Client: The target is the phosphotyrosine protein phosphatase I domain-containing protein from Hortaea werneckii.

Target sequence: MPASSIIGHDVDEKVKSLPRSTLVCTVLVQRVHIAGQQRHHYRRGNFISPKSHTNSMAPTSADPAASAGRPVSVLFVCLGNICRSPMAEGVFRNVTHAGTPQQHPLIKEIDSCGTGAYHAGDSPDSRTMSVLADNGLTDYKHRARKLRTPEDFLRFDYILGMDQDNVVDIRDEAKKAAKKGLVNQEEALAKVHLYGSFGGKSQKEQVQDPYYGARDGFTIAYDQLSRFSKGLVAHIEQEAARDLGKTTA

Starting minibinder: QTETEEDIERQEILIKLLAYQLPVAIGEGVSPEDYRSRMQTIEAAFETLDALLAKERAEIDRAAQ

Structure prediction before any mutation:
Amino acid sequence: MPASSIIGHDVDEKVKSLPRSTLVCTVLVQRVHIAGQQRHHYRRGNFISPKSHTNSMAPTSADPAASAGRPVSVLFVCLGNICRSPMAEGVFRNVTHAGTPQQHPLIKEIDSCGTGAYHAGDSPDSRTMSVLADNGLTDYKHRARKLRTPEDFLRFDYILGMDQDNVVDIRDEAKKAAKKGLVNQEEALAKVHLYGSFGGKSQKEQVQDPYYGARDGFTIAYDQLSRFSKGLVAHIEQEAARDLGKTTA
Amino acid sequence: QTETEEDIERQEILIKLLAYQLPVAIGEGVSPEDYRSRMQTIEAAFETLDALLAKERAEIDRAAQ
Repeated sequence: MPASSIIGHDVDEKVKSLPRSTLVCTVLVQRVHIAGQQRHHYRRGNFISPKSHTNSMAPTSADPAASAGRPVSVLFVCLGNICRSPMAEGVFRNVTHAGTPQQHPLIKEIDSCGTGAYHAGDSPDSRTMSVLADNGLTDYKHRARKLRTPEDFLRFDYILGMDQDNVVDIRDEAKKAAKKGLVNQEEALAKVHLYGSFGGKSQKEQVQDPYYGARDGFTIAYDQLSRFSKGLVAHIEQEAARDLGKTTA
Repeated sequence: QTETEEDIERQEILIKLLAYQLPVAIGEGVSPEDYRSRMQTIEAAFETLDALLAKERAEIDRAAQ
């Protein structure tokens, strides 16, 4: 007998559980897409009275989603933007499947920056990239940049410091921008968090700067950032569930 | 944007989130009973979407009279 019966059993258990769950998810998302296409055709094909609004005739570019019940954008911040915040960005992109058809539906933009410009234009530290690669994260690319005031406070919904010094520096930048009338201070400050507050062993867990330390500081940071990424995703899902209200029960 | 349009957009996001969570639950060892419950919730969410879409079409038709 060909080995197809044994292969079929093994493939049946592994492939059916894994490929079928992915296929079911893809089919469900496609049903939403098809309903949206039919909705768009109905709205376009049903000509409105002479006083109809022109915005009903011309689809506009996607509105950057409002934070309440809409996809959110996330910014990771450390000092130099070569060690911790690129690692945090890489991990979060992987957990949320950013840039793939399976991307988390509540995540819009993911980026990282530094409170200082010391490494602007540089690639991430090779030790950061090595730890990401050891964990199968080989496609991440980034160029270091400084936090952009006011632009980052306007574009991102979550602005996450790796340690408390980062949080203080981000808050100082938000206050400066607010004094110049460029942002609302309360709204900008509400976006700023210590990353460890979402999945830390305590509300104050910090990721220490591993730049001058041994390689195991980078592995420790990776393990911390993996926990925090899951905590942040869970928080975002819980906030969306509250905002959607009608579907929680 | 009308209230019905907002409700449709929220419902679409909910369905996508429920669909996203399904492979995660399977990877964590979801029971067959929990899997069926999740699929029933997803199908109910599509029924709600269909009702909202029908409501929007009726609103469009009335505005065109």

Consultant: All structures and outcomes here are computed predictions, untested by experiment.

Client: The first candidate changes binder proline 23 to methionine. The proline, in helix 1, rests against target Ser21 and Cys25. What happens?

Consultant: It is predicted to stabilize the complex greatly and becomes the running best. Met23 keeps both contacts and reaches target loop residues His97 and Gln102. Its flexible chain probably fills the space better, and removing proline may also help the helix.

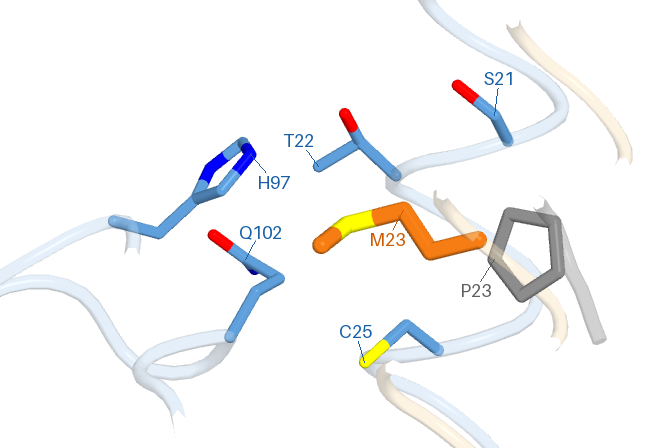
Proline 23 to methionine, with the old side chain gray, the new one orange, and target Ser21, Thr22, Cys25, His97 and Gln102 blue. These views use one predicted model apiece and draw its polar contacts as dashes; the text counts only contacts that most of the models share.

Client: What about glutamate 6 to methionine, at a helix 1 position with no lasting target contact?

Consultant: Predicted binding is about the same, so the running best stays. Methionine finds no steady partner either.

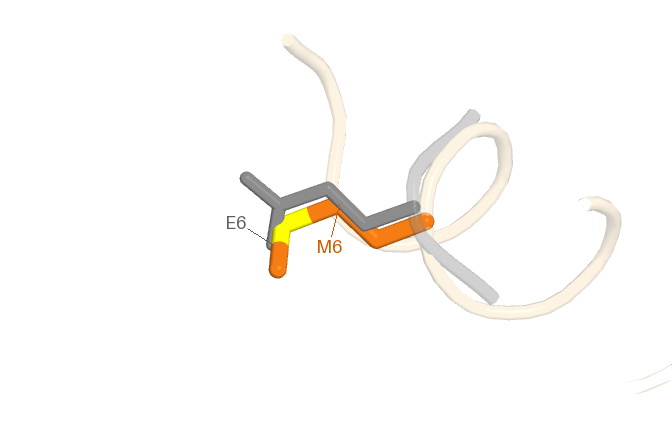
Glutamate 6 to methionine, with no target residue close enough to show.

Client: And methionine 23 to tyrosine, where methionine touches target Ser21, Cys25, His97 and Gln102?

Consultant: It underperforms badly in silico, and Met23 is kept. Tyrosine retains those partners and adds target Thr22, while the contacts of binder Tyr20 shift. The rigid ring may crowd a space that methionine can adapt to.

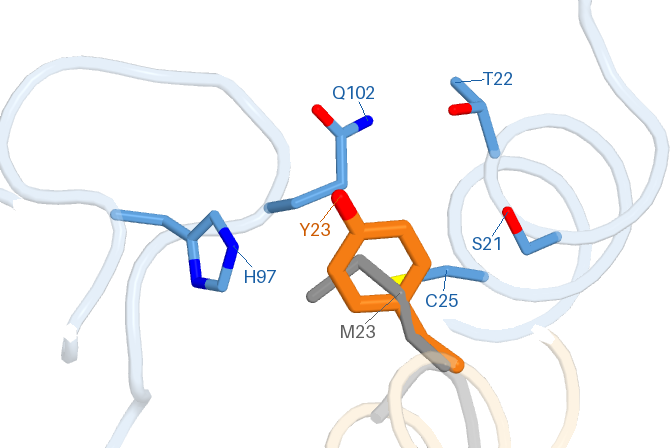
Methionine 23 to tyrosine, among target Ser21, Thr22, Cys25, His97 and Gln102.

Client: In helix 2, binder Ala64 only grazes target Asn46. How does alanine 64 to leucine fare?

Consultant: It scores level with the running best and is set aside. Leucine settles against target Asn46 as binder Ile60 loses that contact, so the changes may cancel.

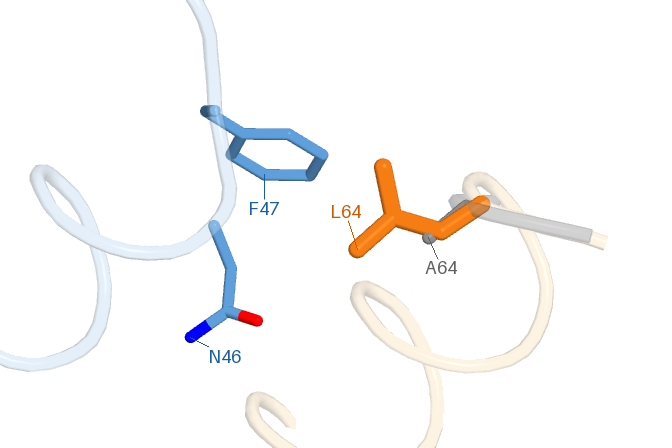
Alanine 64 to leucine, near target Asn46 and Phe47.

Client: Binder Gln21, in helix 1, hydrogen-bonds to target Glu237. What does glutamine 21 to tyrosine do?

Consultant: The replacement is expected to reduce affinity sharply, so Gln21 stays. This candidate cannot be placed reliably on the target, leaving its contacts unknown. Perhaps the bulky ring cannot reproduce the amide's hydrogen bond in the available room.

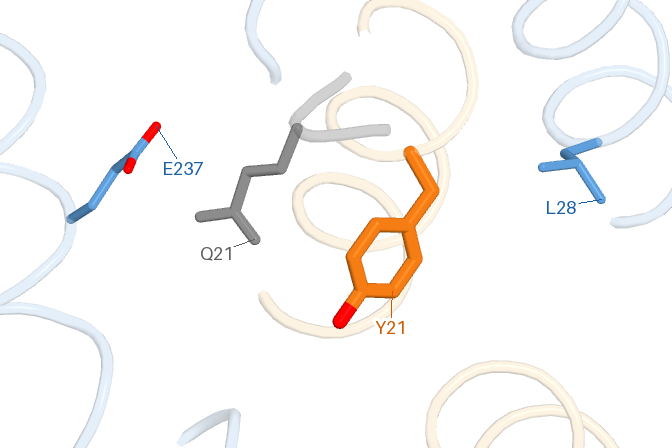
Glutamine 21 to tyrosine, with the variant laid onto the earlier pose beside target Leu28 and Glu237.

Client: And leucine 14 to valine, in helix 1? In this comparison the leucine has no consistent target partner.

Consultant: Expected affinity hardly moves, and Leu14 remains. Valine touches target Leu244, as leucine does in the starting design, so either hydrophobic residue seems adequate.

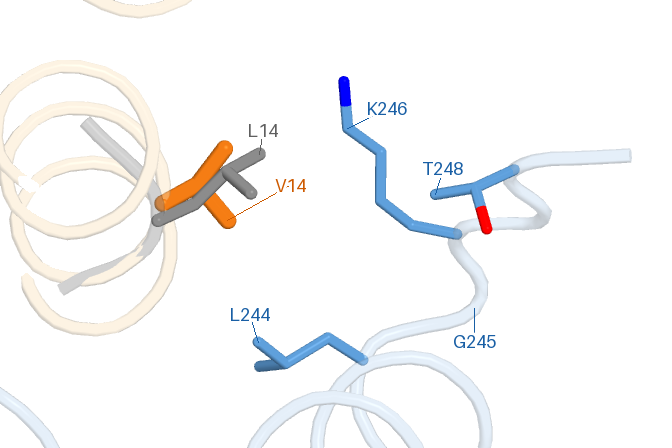
Leucine 14 to valine, near target Leu244, Gly245, Lys246 and Thr248.

Client: Binder Gly27, in helix 1, just brushes target Ser21. What comes of glycine 27 to aspartate?

Consultant: This is a better predicted binder and becomes the running best, carrying Met23 and Asp27. The aspartate hydrogen-bonds to target Ser21. Its carboxylate offers an acceptor where glycine has no side chain, which probably explains the gain.

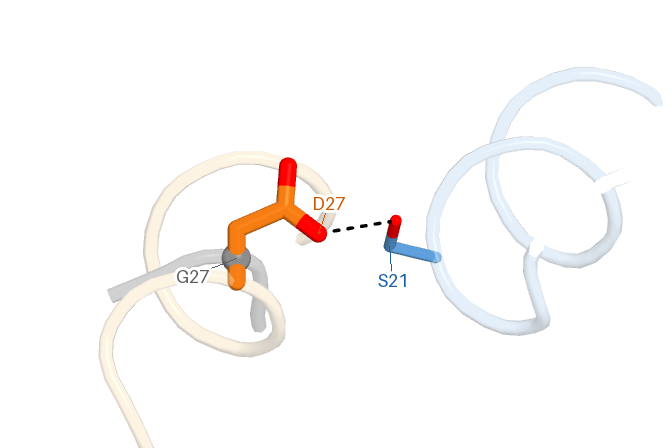
Glycine 27 to aspartate, beside target Ser21.

Client: Next door, binder Ile26 lies against target Ser21 and Val24. What about isoleucine 26 to arginine?

Consultant: It scores below the running best and is dropped. Arginine still touches target Ser21 and hydrogen-bonds to the backbone of target Pro19, but loses Val24. The new polar bond apparently cannot make up for that hydrophobic packing.

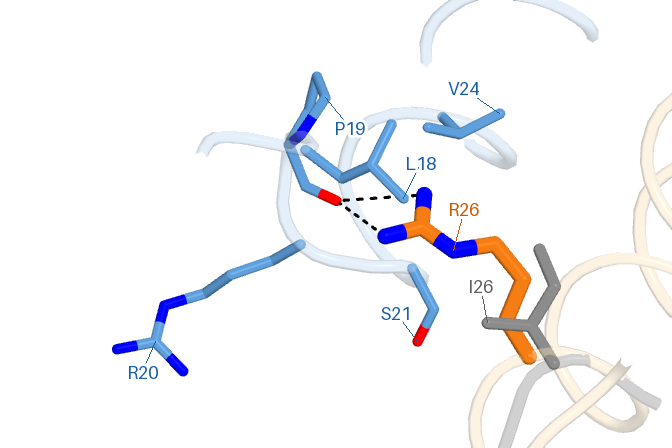
Isoleucine 26 to arginine, near target Pro19, Ser21 and Val24.

Client: How does isoleucine 8 to aspartate compare? That helix 1 isoleucine leans on target Arg39.

Consultant: It is predicted to destabilize the complex severely, so Ile8 stays. The binder adopts a different pose, in which Asp8 has no steady partner. Although an acid might seem to suit arginine, this position probably needs nonpolar bulk against the arginine's long side chain.

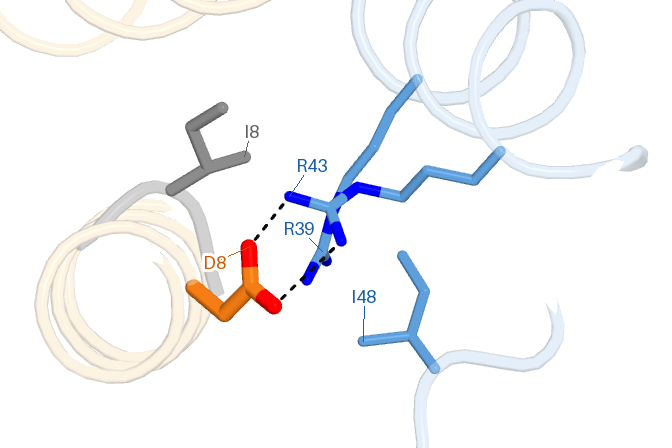
Isoleucine 8 to aspartate, with the old binder laid onto the new pose near target Arg39, Arg43 and Ile48.

Client: In helix 2, binder Glu56 forms salt bridges with target Arg39 and Arg43. What follows from glutamate 56 to tryptophan?

Consultant: The two perform alike in silico, and Glu56 is retained. Tryptophan lies against target Arg39, Tyr42 and Arg43, while binder Glu12 picks up a salt bridge to Arg39. Together these may offset the lost charge pairs.

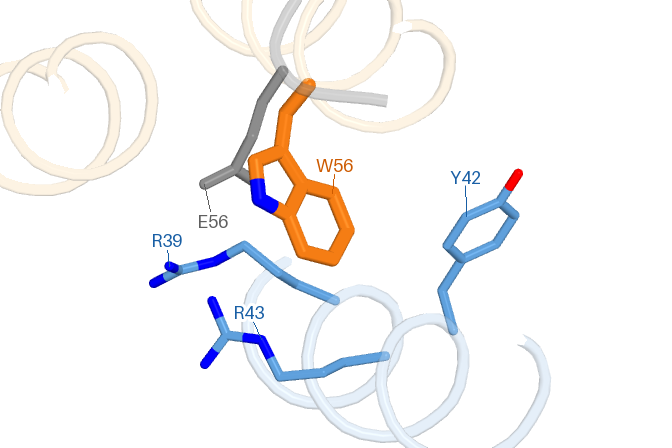
Glutamate 56 to tryptophan, beside target Arg39, Tyr42 and Arg43.

Client: Further along, binder Asp61 hydrogen-bonds to target Tyr42. What about aspartate 61 to proline?

Consultant: Predicted stability is essentially unchanged, so the running best stands. Proline makes no lasting target contact. The hydrogen bond seems to contribute little, and proline may be tolerated because the helix is nearly at its end.

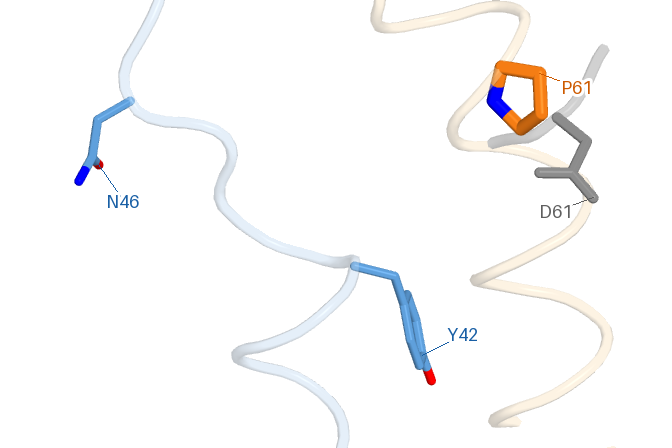
Aspartate 61 to proline, near target Tyr42 and Asn46.

Client: Arginine 10 to glutamate reverses a charge in helix 1, where the arginine touches target Thr247. How does it rank?

Consultant: It scores about even with the running best, which keeps Arg10. Glutamate touches target Leu244 instead. Neither residue forms a salt bridge with the target, suggesting that charge matters little here.

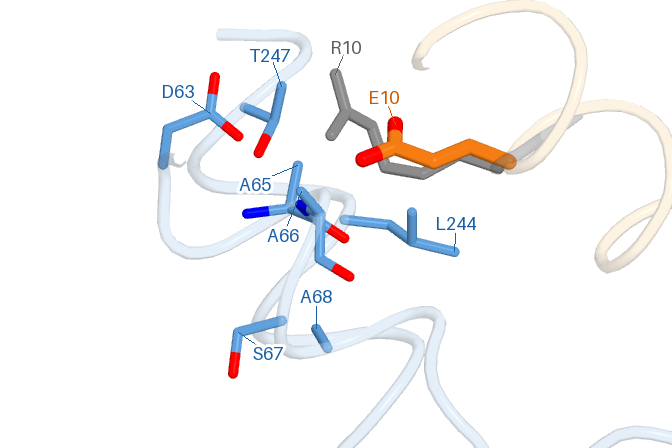
Arginine 10 to glutamate, with target residues including Leu244 and Thr247.

Client: Binder Tyr20, in helix 1, hydrogen-bonds to the backbone of target Val95 and contacts Thr96 and His104. What does tyrosine 20 to phenylalanine do?

Consultant: It gives a comparable predicted binder, and Tyr20 stays. Phenylalanine loses the hydrogen bond but nestles among target Thr96, His97, Gln103 and His104. The ring may matter more than the hydroxyl, or the added packing may compensate.

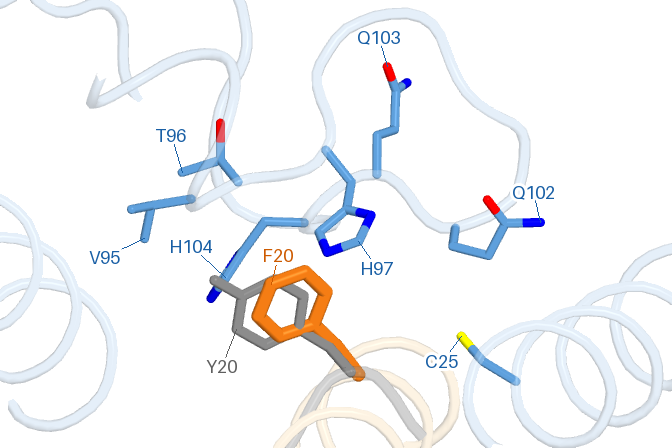
Tyrosine 20 to phenylalanine, among target Val95, Thr96, His97, Gln103 and His104.

Client: And phenylalanine 46 to glutamine? That helix 2 ring sits against target Arg31 and Val32.

Consultant: This candidate underperforms in silico, so Phe46 is kept. Glutamine touches and hydrogen-bonds to target Arg31 but gives up Val32. As at binder position 26, a polar bond looks like a poor trade for hydrophobic contact.

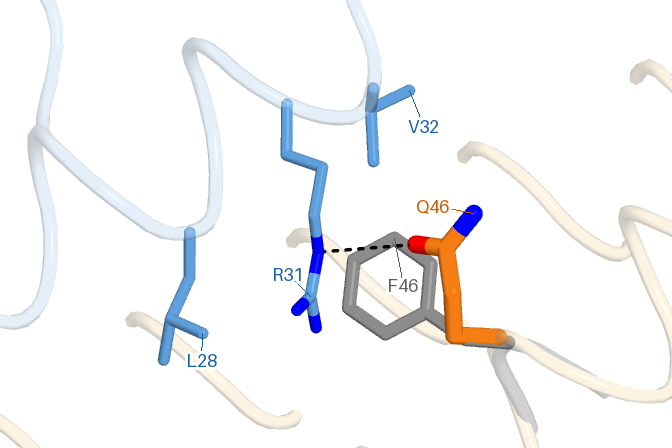
Phenylalanine 46 to glutamine, beside target Leu28, Arg31 and Val32.

Client: What about glutamate 6 to serine, back where the binder's glutamate lacks a steady partner?

Consultant: No real change in affinity is expected, and Glu6 remains. Serine, like methionine, forms no persistent contact, so this position probably contributes little to the interface.

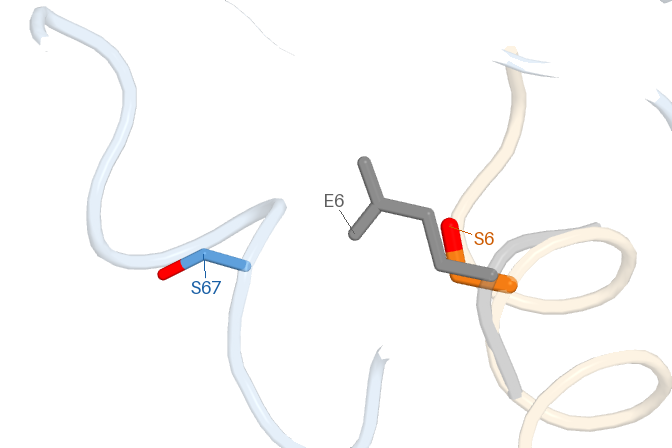
Glutamate 6 to serine, near target Ser67.

Client: Which design is best overall?

Consultant: The one combining proline 23 to methionine with glycine 27 to aspartate. It scores far above the start, and its interface is predicted with confidence.

Its sequence is: QTETEEDIERQEILIKLLAYQLMVAIDEGVSPEDYRSRMQTIEAAFETLDALLAKERAEIDRAAQ

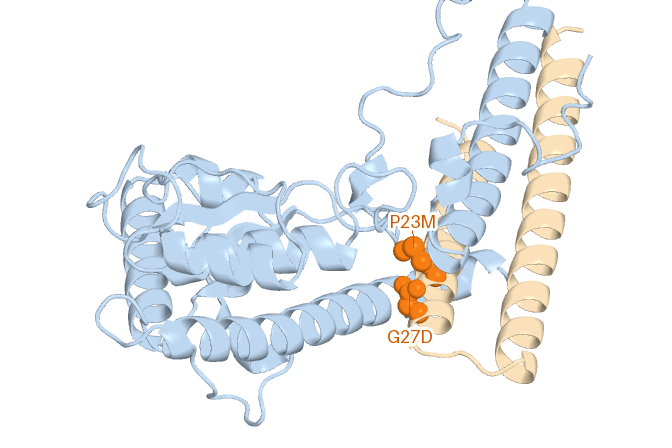
The whole final complex, with the target pale blue, the binder pale orange, and binder Met23 and Asp27 as orange spheres.

Client: So what does this target want from a binder?

Consultant: The predictions favor a flexible hydrophobic side chain at binder position 23, reaching from target Ser21 and Cys25 to His97 and Gln102, and a hydrogen-bond acceptor such as aspartate at 27, facing target Ser21. They also favor keeping glutamine at 21 for target Glu237, along with nonpolar bulk at 8, 26 and 46, against target Arg39, Val24 and Val32 respectively.

Either tyrosine or phenylalanine serves at binder position 20. Positions 6, 10, 14, 56, 61 and 64 tolerate the replacements tried, without predicted benefit.

The choices to avoid, by these predictions, are proline or tyrosine at 23, tyrosine at 21, and charged or polar replacements like those tried at 8, 26 and 46, even when they offer a new hydrogen bond.